How can a small protein grip a surface where oily side chains, charged groups and exposed backbone lie side by side? Covering the oily parts releases water, but any polar group buried along the way needs a new partner. This site on a Leptospira acetyltransferase (GNAT) domain protein poses that problem for a 63-residue minibinder made of two helices and a tail loop.

Target: MDPKIKIRLQDPETNSAILMMDALWKEIQSRYGFQAPNPMKGEYFKGPRYGFWIAELDNRPIGSIAITPWNDSIAELDVMYVNSEFRGTGLASKLINESELFAKQNGFKSIRLRAGAPQPEALRFYEKHGYTRIDSFGKWASDETAWCYEKSI

Starting binder: DEEREKLIEKLEKAIQELFEKERENESKGDEEAKEEEREMLREIWHVIRPLFAASGDSFFVLI

In silico complex, binder last:
């Protein structure tokens, strides 16, 4: 990873956070050929025991990750995005490590995330970081296309 | 392609429902309203994830 890249905890309502959520949404729309207003708001990632990180290179935001409480003991990992120019550089690993440290420091016992149907590389990434597959949770618990992962911290 | 189009329709509906809920909750401004809206955002992410898997995209764009 470029040593000039800085990862900082940020207010999710800042311009940098808005840019990252917009970049994520634009990539989704472009890749899947649809147009819809961006449903993400910074306020959804702001609150007690919430965390939002921005990776920057020369003050340009290039990646993000969020931790939001699922309940008192479980955090949820959210809005993971890395600019395509910086994929495969170790940036995603640095972002997830920062979020995990925060979750542990704030009293969470585990982190959960939801992924789509398995992609070998995505599965390998989360497994490399100590995540294991669990039963789906929440409203969509019976949907076999939704893969859920959890790590004890 | 037909499965993809159905997913996009589900996605558009879910987003519209979130915006309608946000309009209904505009005067409330409490934590229950915010939590309800966050849960609806999770539903949107659930609908999106199969599109990512079908394209072979990595976790970098998953939520």
């Amino acid at each position: 990873m470029d040593p000039k890249i800085k990862i900082r905890l940020q207010d999710p309502e800042t311009n940098s956070a808005i840019l990252m959520m917009d970049a994520l949404w634009k990539e989704i729309q472009s890749r899947y050929g649809f147009q819809a207003p961006n449903p993400m708001k910074g306020e959804y990632f702001k609150g007690p025991r919430y965390g939002f990180w921005i990776a920057e290179l020369d003050n340009r935001p290039i990646g993000s990750i969020a931790i939001t409480p699922w309940n008192d003991s479980i955090a949820e990992l959210d809005v993971m995005y890395v600019n395509s120019e910086f994929r495969g550089t170790g940036l995603a690993s640095k972002l997830i490590n920062e979020s995990e440290l925060f979750a542990k420091q704030n009293g969470f016992k585990s982190i959960r995330l939801r992924a789509g149907a398995p992609q070998p590389e995505a599965l390998r990434f989360y497994e490399k970081h100590g995540y294991t597959r669990i039963d789906s949770f929440g409203k969509w618990a019976s949907d076999e296309t939704a893969w859920c992962y959890e790590k004890s911290i | 392609d037909e499965e993809r189009e159905k997913l996009i329709e589900k996605l558009e509906k879910a987003i519209q429902e979130l915006f309608e809920k946000e309009r209904e909750n505009e005067s409330k401004g409490d934590e229950e309203a915010k939590e309800e809206e966050r849960e609806m955002l999770r539903e949107i992410w659930h609908v999106i994830r199969p599109l990512f898997a079908a394209s072979g995209d990595s976790f970098f764009v998953l939520i």

All structures and binding effects here are computed, not measured. Each step makes replacements in the baseline, the best binder so far.

Problem: Binder Ser55, at the end of helix 2, rests against target Tyr32. Could S55G weaken the interaction?

Solution: Yes, it is predicted to, and the baseline stays. The variant has no reliable modelled placement. Glycine probably gives up the tyrosine contact and loosens the helix end.

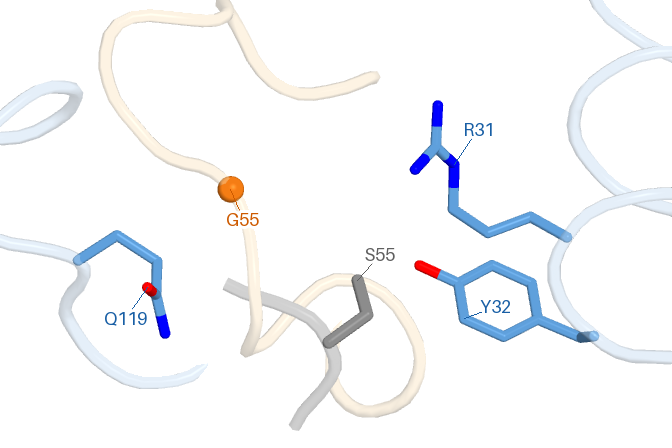
S55G near target Arg31, Tyr32 and Gln119, with the old side chain gray, the new residue orange and the target's residues blue. Each close-up shows one of several predicted models, with close polar atoms joined by dashes; the text follows the consensus of the predictions, so the two can differ.

Problem: Phe59, in the binder's tail, nestles against target Ala92, Ala122 and Phe125. Rate F59N: helps, hurts, or neutral?

Solution: It hurts predicted binding badly and is dropped. No clear binding mode emerges, but a small, polar amide is plausibly a poor match for this hydrophobic patch.

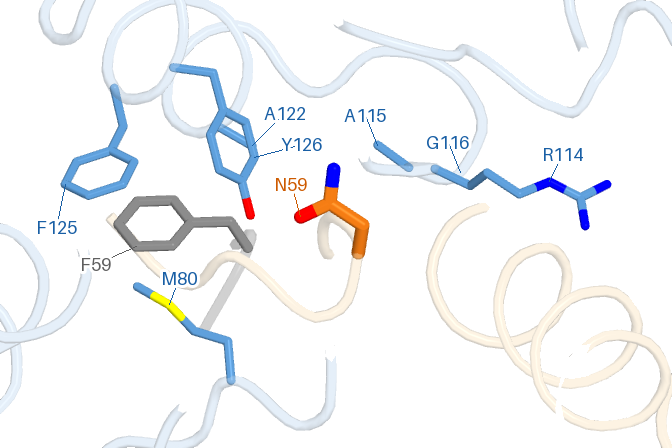
F59N near target Met80, Ala122 and Phe125.

Problem: Binder Glu37, on helix 2, touches target Tyr44 and sits near the similarly charged target Glu43. Is the E37Q variant a stronger or weaker binder than the baseline?

Solution: Neither; it is predicted to be about on par, so Glu37 stays. Gln37 keeps the tyrosine contact without the charge. However, binder Glu22 now approaches target Glu43, so the repulsion may simply have moved.

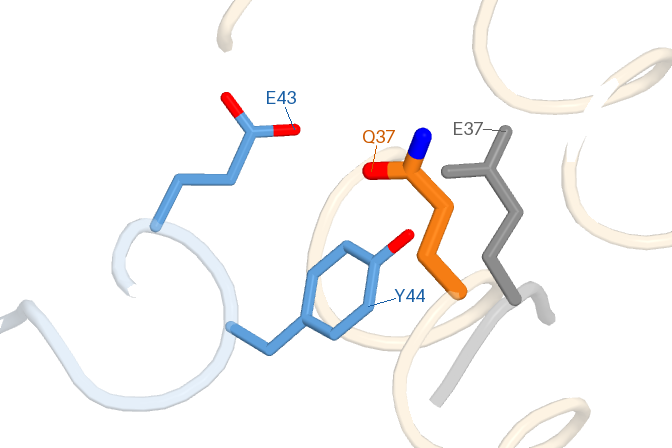
E37Q beside target Glu43 and Tyr44.

Problem: Binder Arg38, on helix 2, lies against target Tyr44 and Tyr50, hydrogen-bonding to the latter. Could R38Q weaken the interaction?

Solution: Yes, a large loss is predicted, and Arg38 stays. The variant's geometry is uncertain, but glutamine probably lacks the reach and broad, charged face that suit these rings.

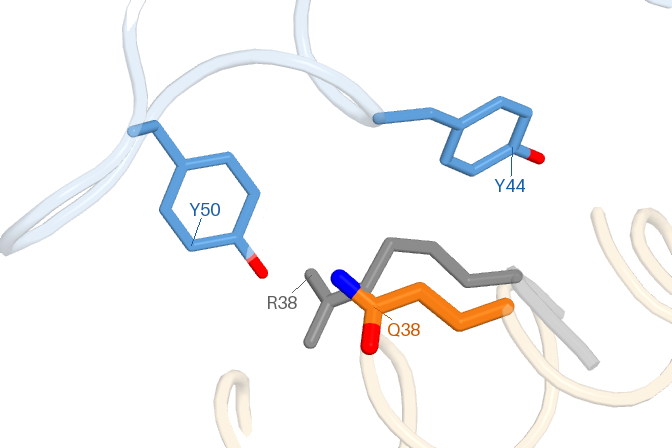
R38Q beside target Tyr44 and Tyr50.

Problem: Binder Glu43, on helix 2, forms a salt bridge with target Lys139 and touches target Trp140, while tail residue Leu62 grazes target Met80. Rate E43Q with L62Y: helps, hurts, or neutral?

Solution: The pair hurts predicted binding greatly and is discarded. Losing the salt bridge may matter, but without a dependable structure or separate tests, neither replacement can be blamed.

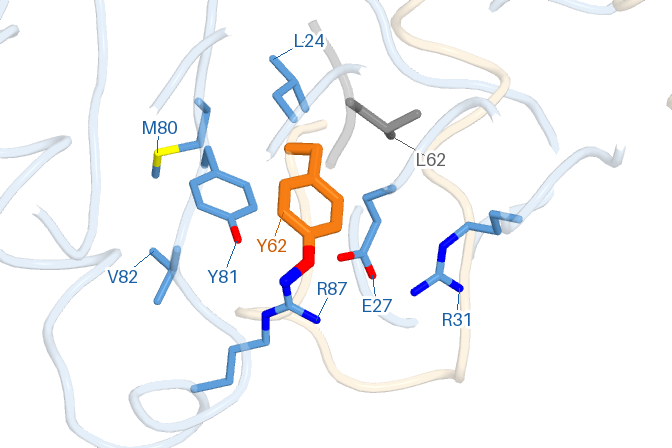
L62Y near target Leu24, Met80 and Tyr81.

Problem: Binder Phe19, on helix 1, covers target Pro37 and Pro39. Is the F19M variant a stronger or weaker binder than the baseline?

Solution: Much weaker, by prediction, so Phe19 stays. The complex cannot be modelled with confidence. Aromatic faces stack well on proline rings, which flexible methionine probably cannot imitate.

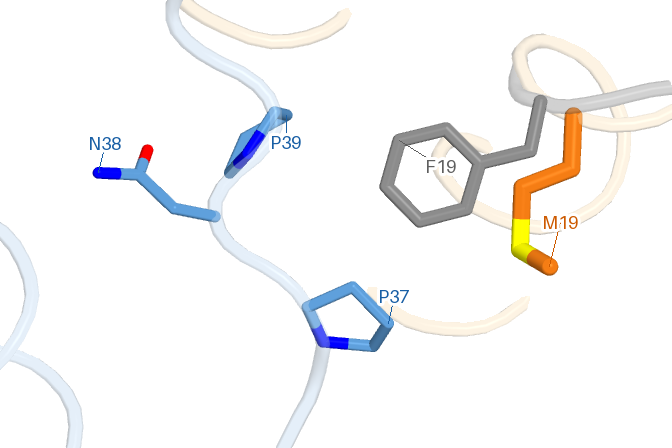
F19M beside target Pro37, Asn38 and Pro39.

Problem: Binder Arg49, on helix 2, lies along target Arg114, Ala115 and Gly116, hydrogen-bonding to the Arg114 backbone despite their like charges. Tail residue Val61 touches target Glu27. Could R49K with V61L weaken the interaction?

Solution: Yes, weaker binding is expected, and neither is kept. The new contacts are unclear. Lysine may miss arginine's hydrogen-bond geometry, though this step cannot separate the replacements.

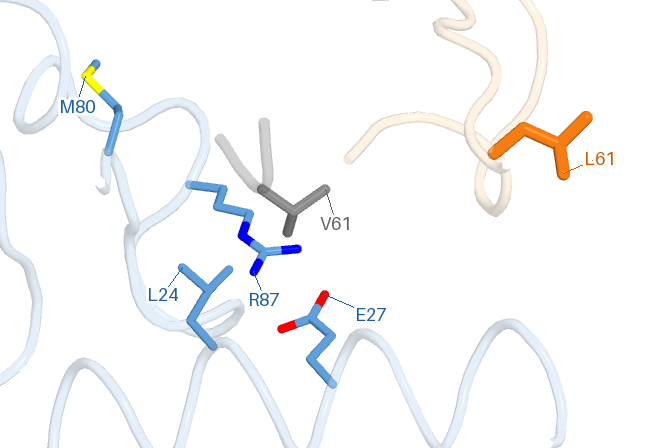
V61L near target Leu24, Glu27 and Met80.

Problem: Binder Gly56, where the tail begins, only brushes target Gln119. Rate G56L: helps, hurts, or neutral?

Solution: It hurts in the prediction, so Gly56 stays. No settled arrangement emerges, and so faint a contact explains little. Glycine may permit a backbone turn that leucine resists.

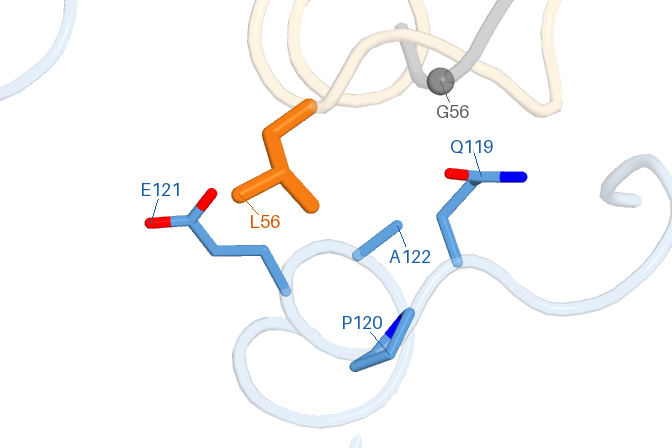
G56L near target Gln119, Pro120 and Glu121.

Problem: Binder Phe19 lies over target Pro37 and Pro39. Is the F19L variant a stronger or weaker binder than the baseline?

Solution: It is computed to be far weaker and is set aside, with no trustworthy placement. Since leucine and methionine both fall short, the prolines seem to need a ring rather than hydrophobicity alone.

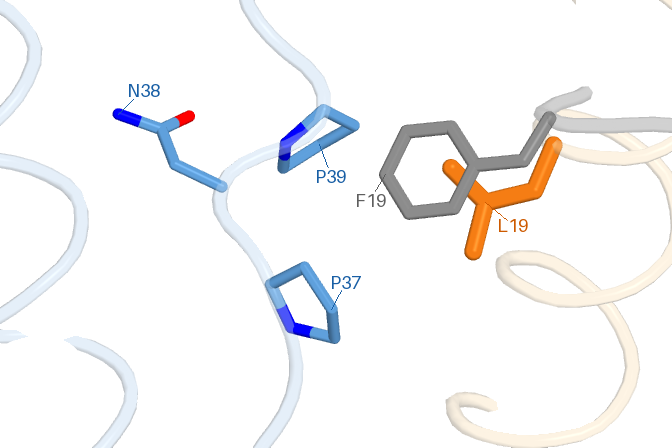
F19L beside target Pro37, Asn38 and Pro39.

Problem: Binder Leu11, on helix 1, touches target Phe34. Binder Arg42, on helix 2, meets target Trp70 and forms a salt bridge with target Glu76. Could L11Y with R42F weaken the interaction?

Solution: Yes, predicted binding falls sharply, and both are dropped. The variant finds no convincing fit. A lost salt bridge or crowding by the tyrosine could be responsible.

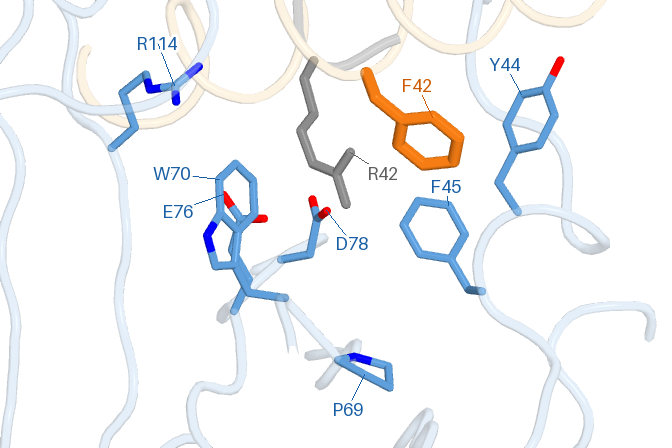
R42F near target Trp70, Glu76 and Asp78.

Problem: On binder helix 1, Ile8 touches target Phe34 and Phe19 covers target Pro37 and Pro39; on helix 2, Glu39 skims target Lys139. Rate I8E, F19L and E39L together: helps, hurts, or neutral?

Solution: The trio hurts modelled binding severely and is discarded, its contacts unresolved. F19L was costly alone and could account for this, so the other two cannot be judged.

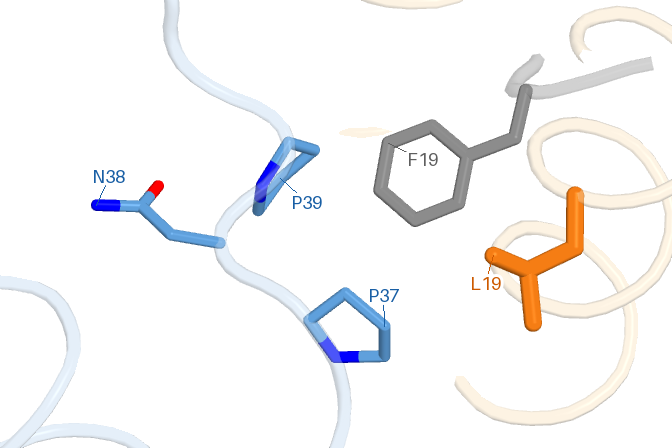
F19L with target Pro37, Asn38 and Pro39.

Problem: Binder Glu37 and Arg38 both touch target Tyr44, and Arg38 also hydrogen-bonds to target Tyr50. Is the variant with E37D and R38K a stronger or weaker binder than the baseline?

Solution: Weaker, by prediction, and the baseline holds. Its placement is doubtful. Both charges are preserved, which suggests that length or shape matters at one or both positions.

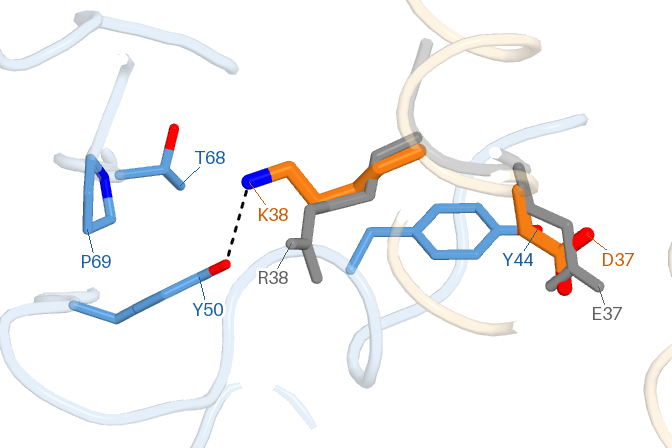
E37D and R38K near target Tyr44 and Tyr50.

Problem: Binder His46, within helix 2, leans on target Trp140 and hydrogen-bonds to target Asp143, while binder Val61 touches target Glu27. Could H46P with V61I weaken the interaction?

Solution: Yes, a steep loss is expected, and neither is kept. No credible complex emerges. Proline cannot donate that hydrogen bond and disrupts helices, making it a plausible cause, although it is not tested alone.

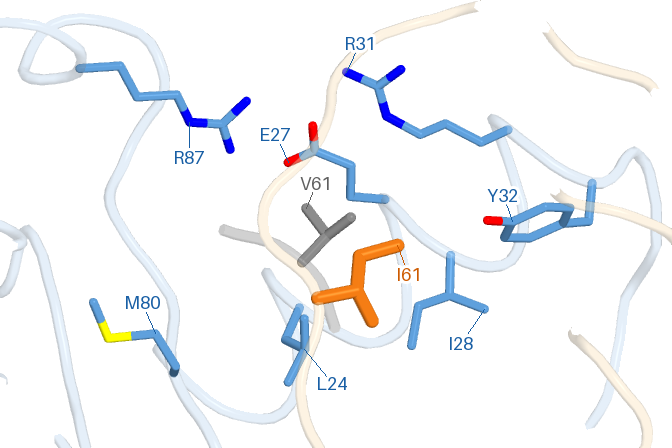
V61I near target Glu27, Ile28 and Arg31.

Problem: In the binder's tail, Val61 touches target Glu27 and Leu62 hardly reaches target Met80. Rate V61L with L62F: helps, hurts, or neutral?

Solution: The pair helps predicted binding and enters the baseline. Leu61 only grazes target Met80, but Phe62 settles against target Leu24, Ile28 and Tyr81. The ring may fill that hydrophobic patch better, though the gain belongs to the pair.

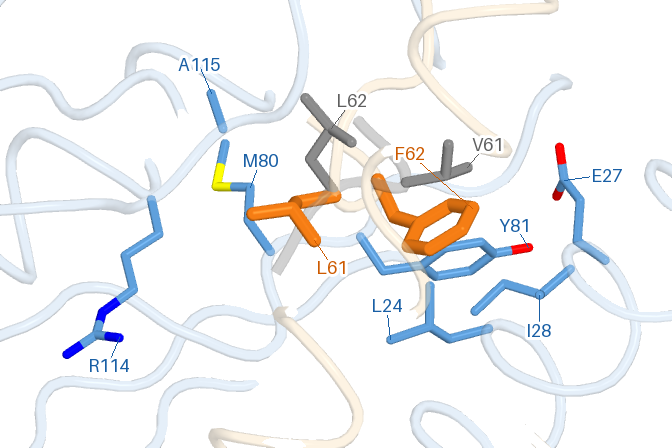
V61L and L62F near target Leu24, Ile28, Met80 and Tyr81.

Problem: Binder Pro50, in helix 2, makes no lasting target contact. In this baseline, binder Phe59 lies against target Arg31, and binder Phe62 against target Leu24, Ile28 and Tyr81. Is the variant with P50R, F59L and F62W a stronger or weaker binder?

Solution: Far stronger, by prediction, and all three carry forward. Arg50 brushes target Asp143 and Thr145, and Leu59 keeps the Arg31 contact. Trp62 shifts to target Met80, Arg114 and Tyr126, hydrogen-bonding to the Arg114 backbone. Removing proline may also steady the helix, but no single replacement can take the credit.

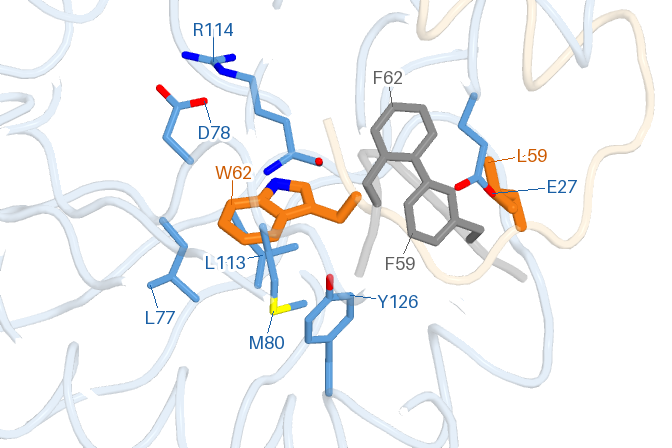
F59L and F62W near target Met80, Arg114 and Tyr126.

Problem: Binder Trp62 sits among target Met80, Arg114 and Tyr126, with a hydrogen bond to the Arg114 backbone. Could W62F weaken the interaction?

Solution: Unlikely; it is predicted to strengthen it, and the variant becomes the baseline. Phe62 meets target Leu24, Glu27 and Ile28, and its backbone hydrogen-bonds to that of target Val82. Binder Arg49 gains a salt bridge with target Asp78 and a hydrogen bond to the target Arg114 backbone, perhaps because tryptophan no longer competes for that spot.

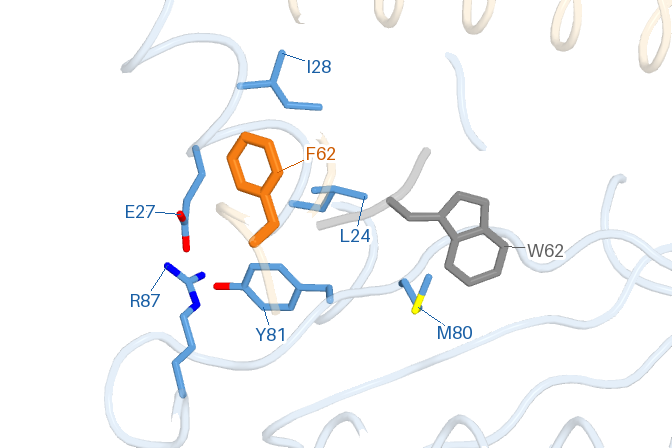
W62F near target Leu24, Glu27 and Ile28.

The best design overall carries P50R, F59L, V61L and L62F. It is predicted to bind far better than the starting binder, with a confidently modelled interface.

Final binder: DEEREKLIEKLEKAIQELFEKERENESKGDEEAKEEEREMLREIWHVIRRLFAASGDSLFLFI

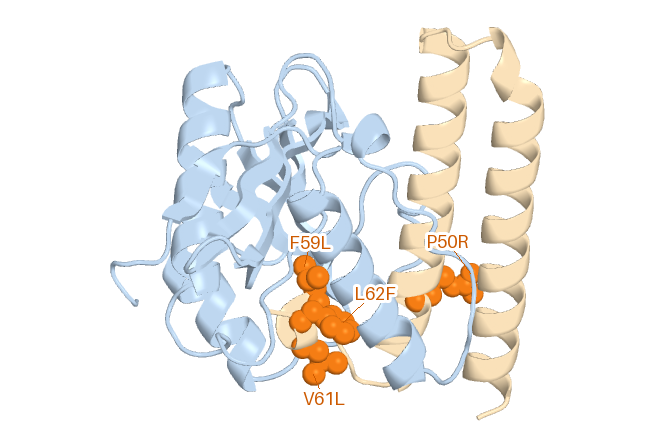
The final complex, with the target pale blue, the binder pale orange and side chains that differ from the start as orange spheres.

On the binder's helices, the predictions favor an aromatic ring at position 19 against target Pro37, and arginine at 38 against target Tyr44 and Tyr50. Serine is preferred to glycine at 55. With less direct evidence, they favor His46 and Arg50 beside target Asp143, and Arg49 reaching target Asp78.

In the tail, they favor glycine at 56, followed by a hydrophobic stretch from 59 to 63. Binder Leu59 meets target Met80, binder Phe60 and Ile63 meet target Phe125, and position 62 does better with phenylalanine, against target Leu24 and Ile28, than with tryptophan. They argue against non-aromatic side chains at 19, a shorter one at 38, a small polar one at 59 and, more tentatively, proline within helix 2.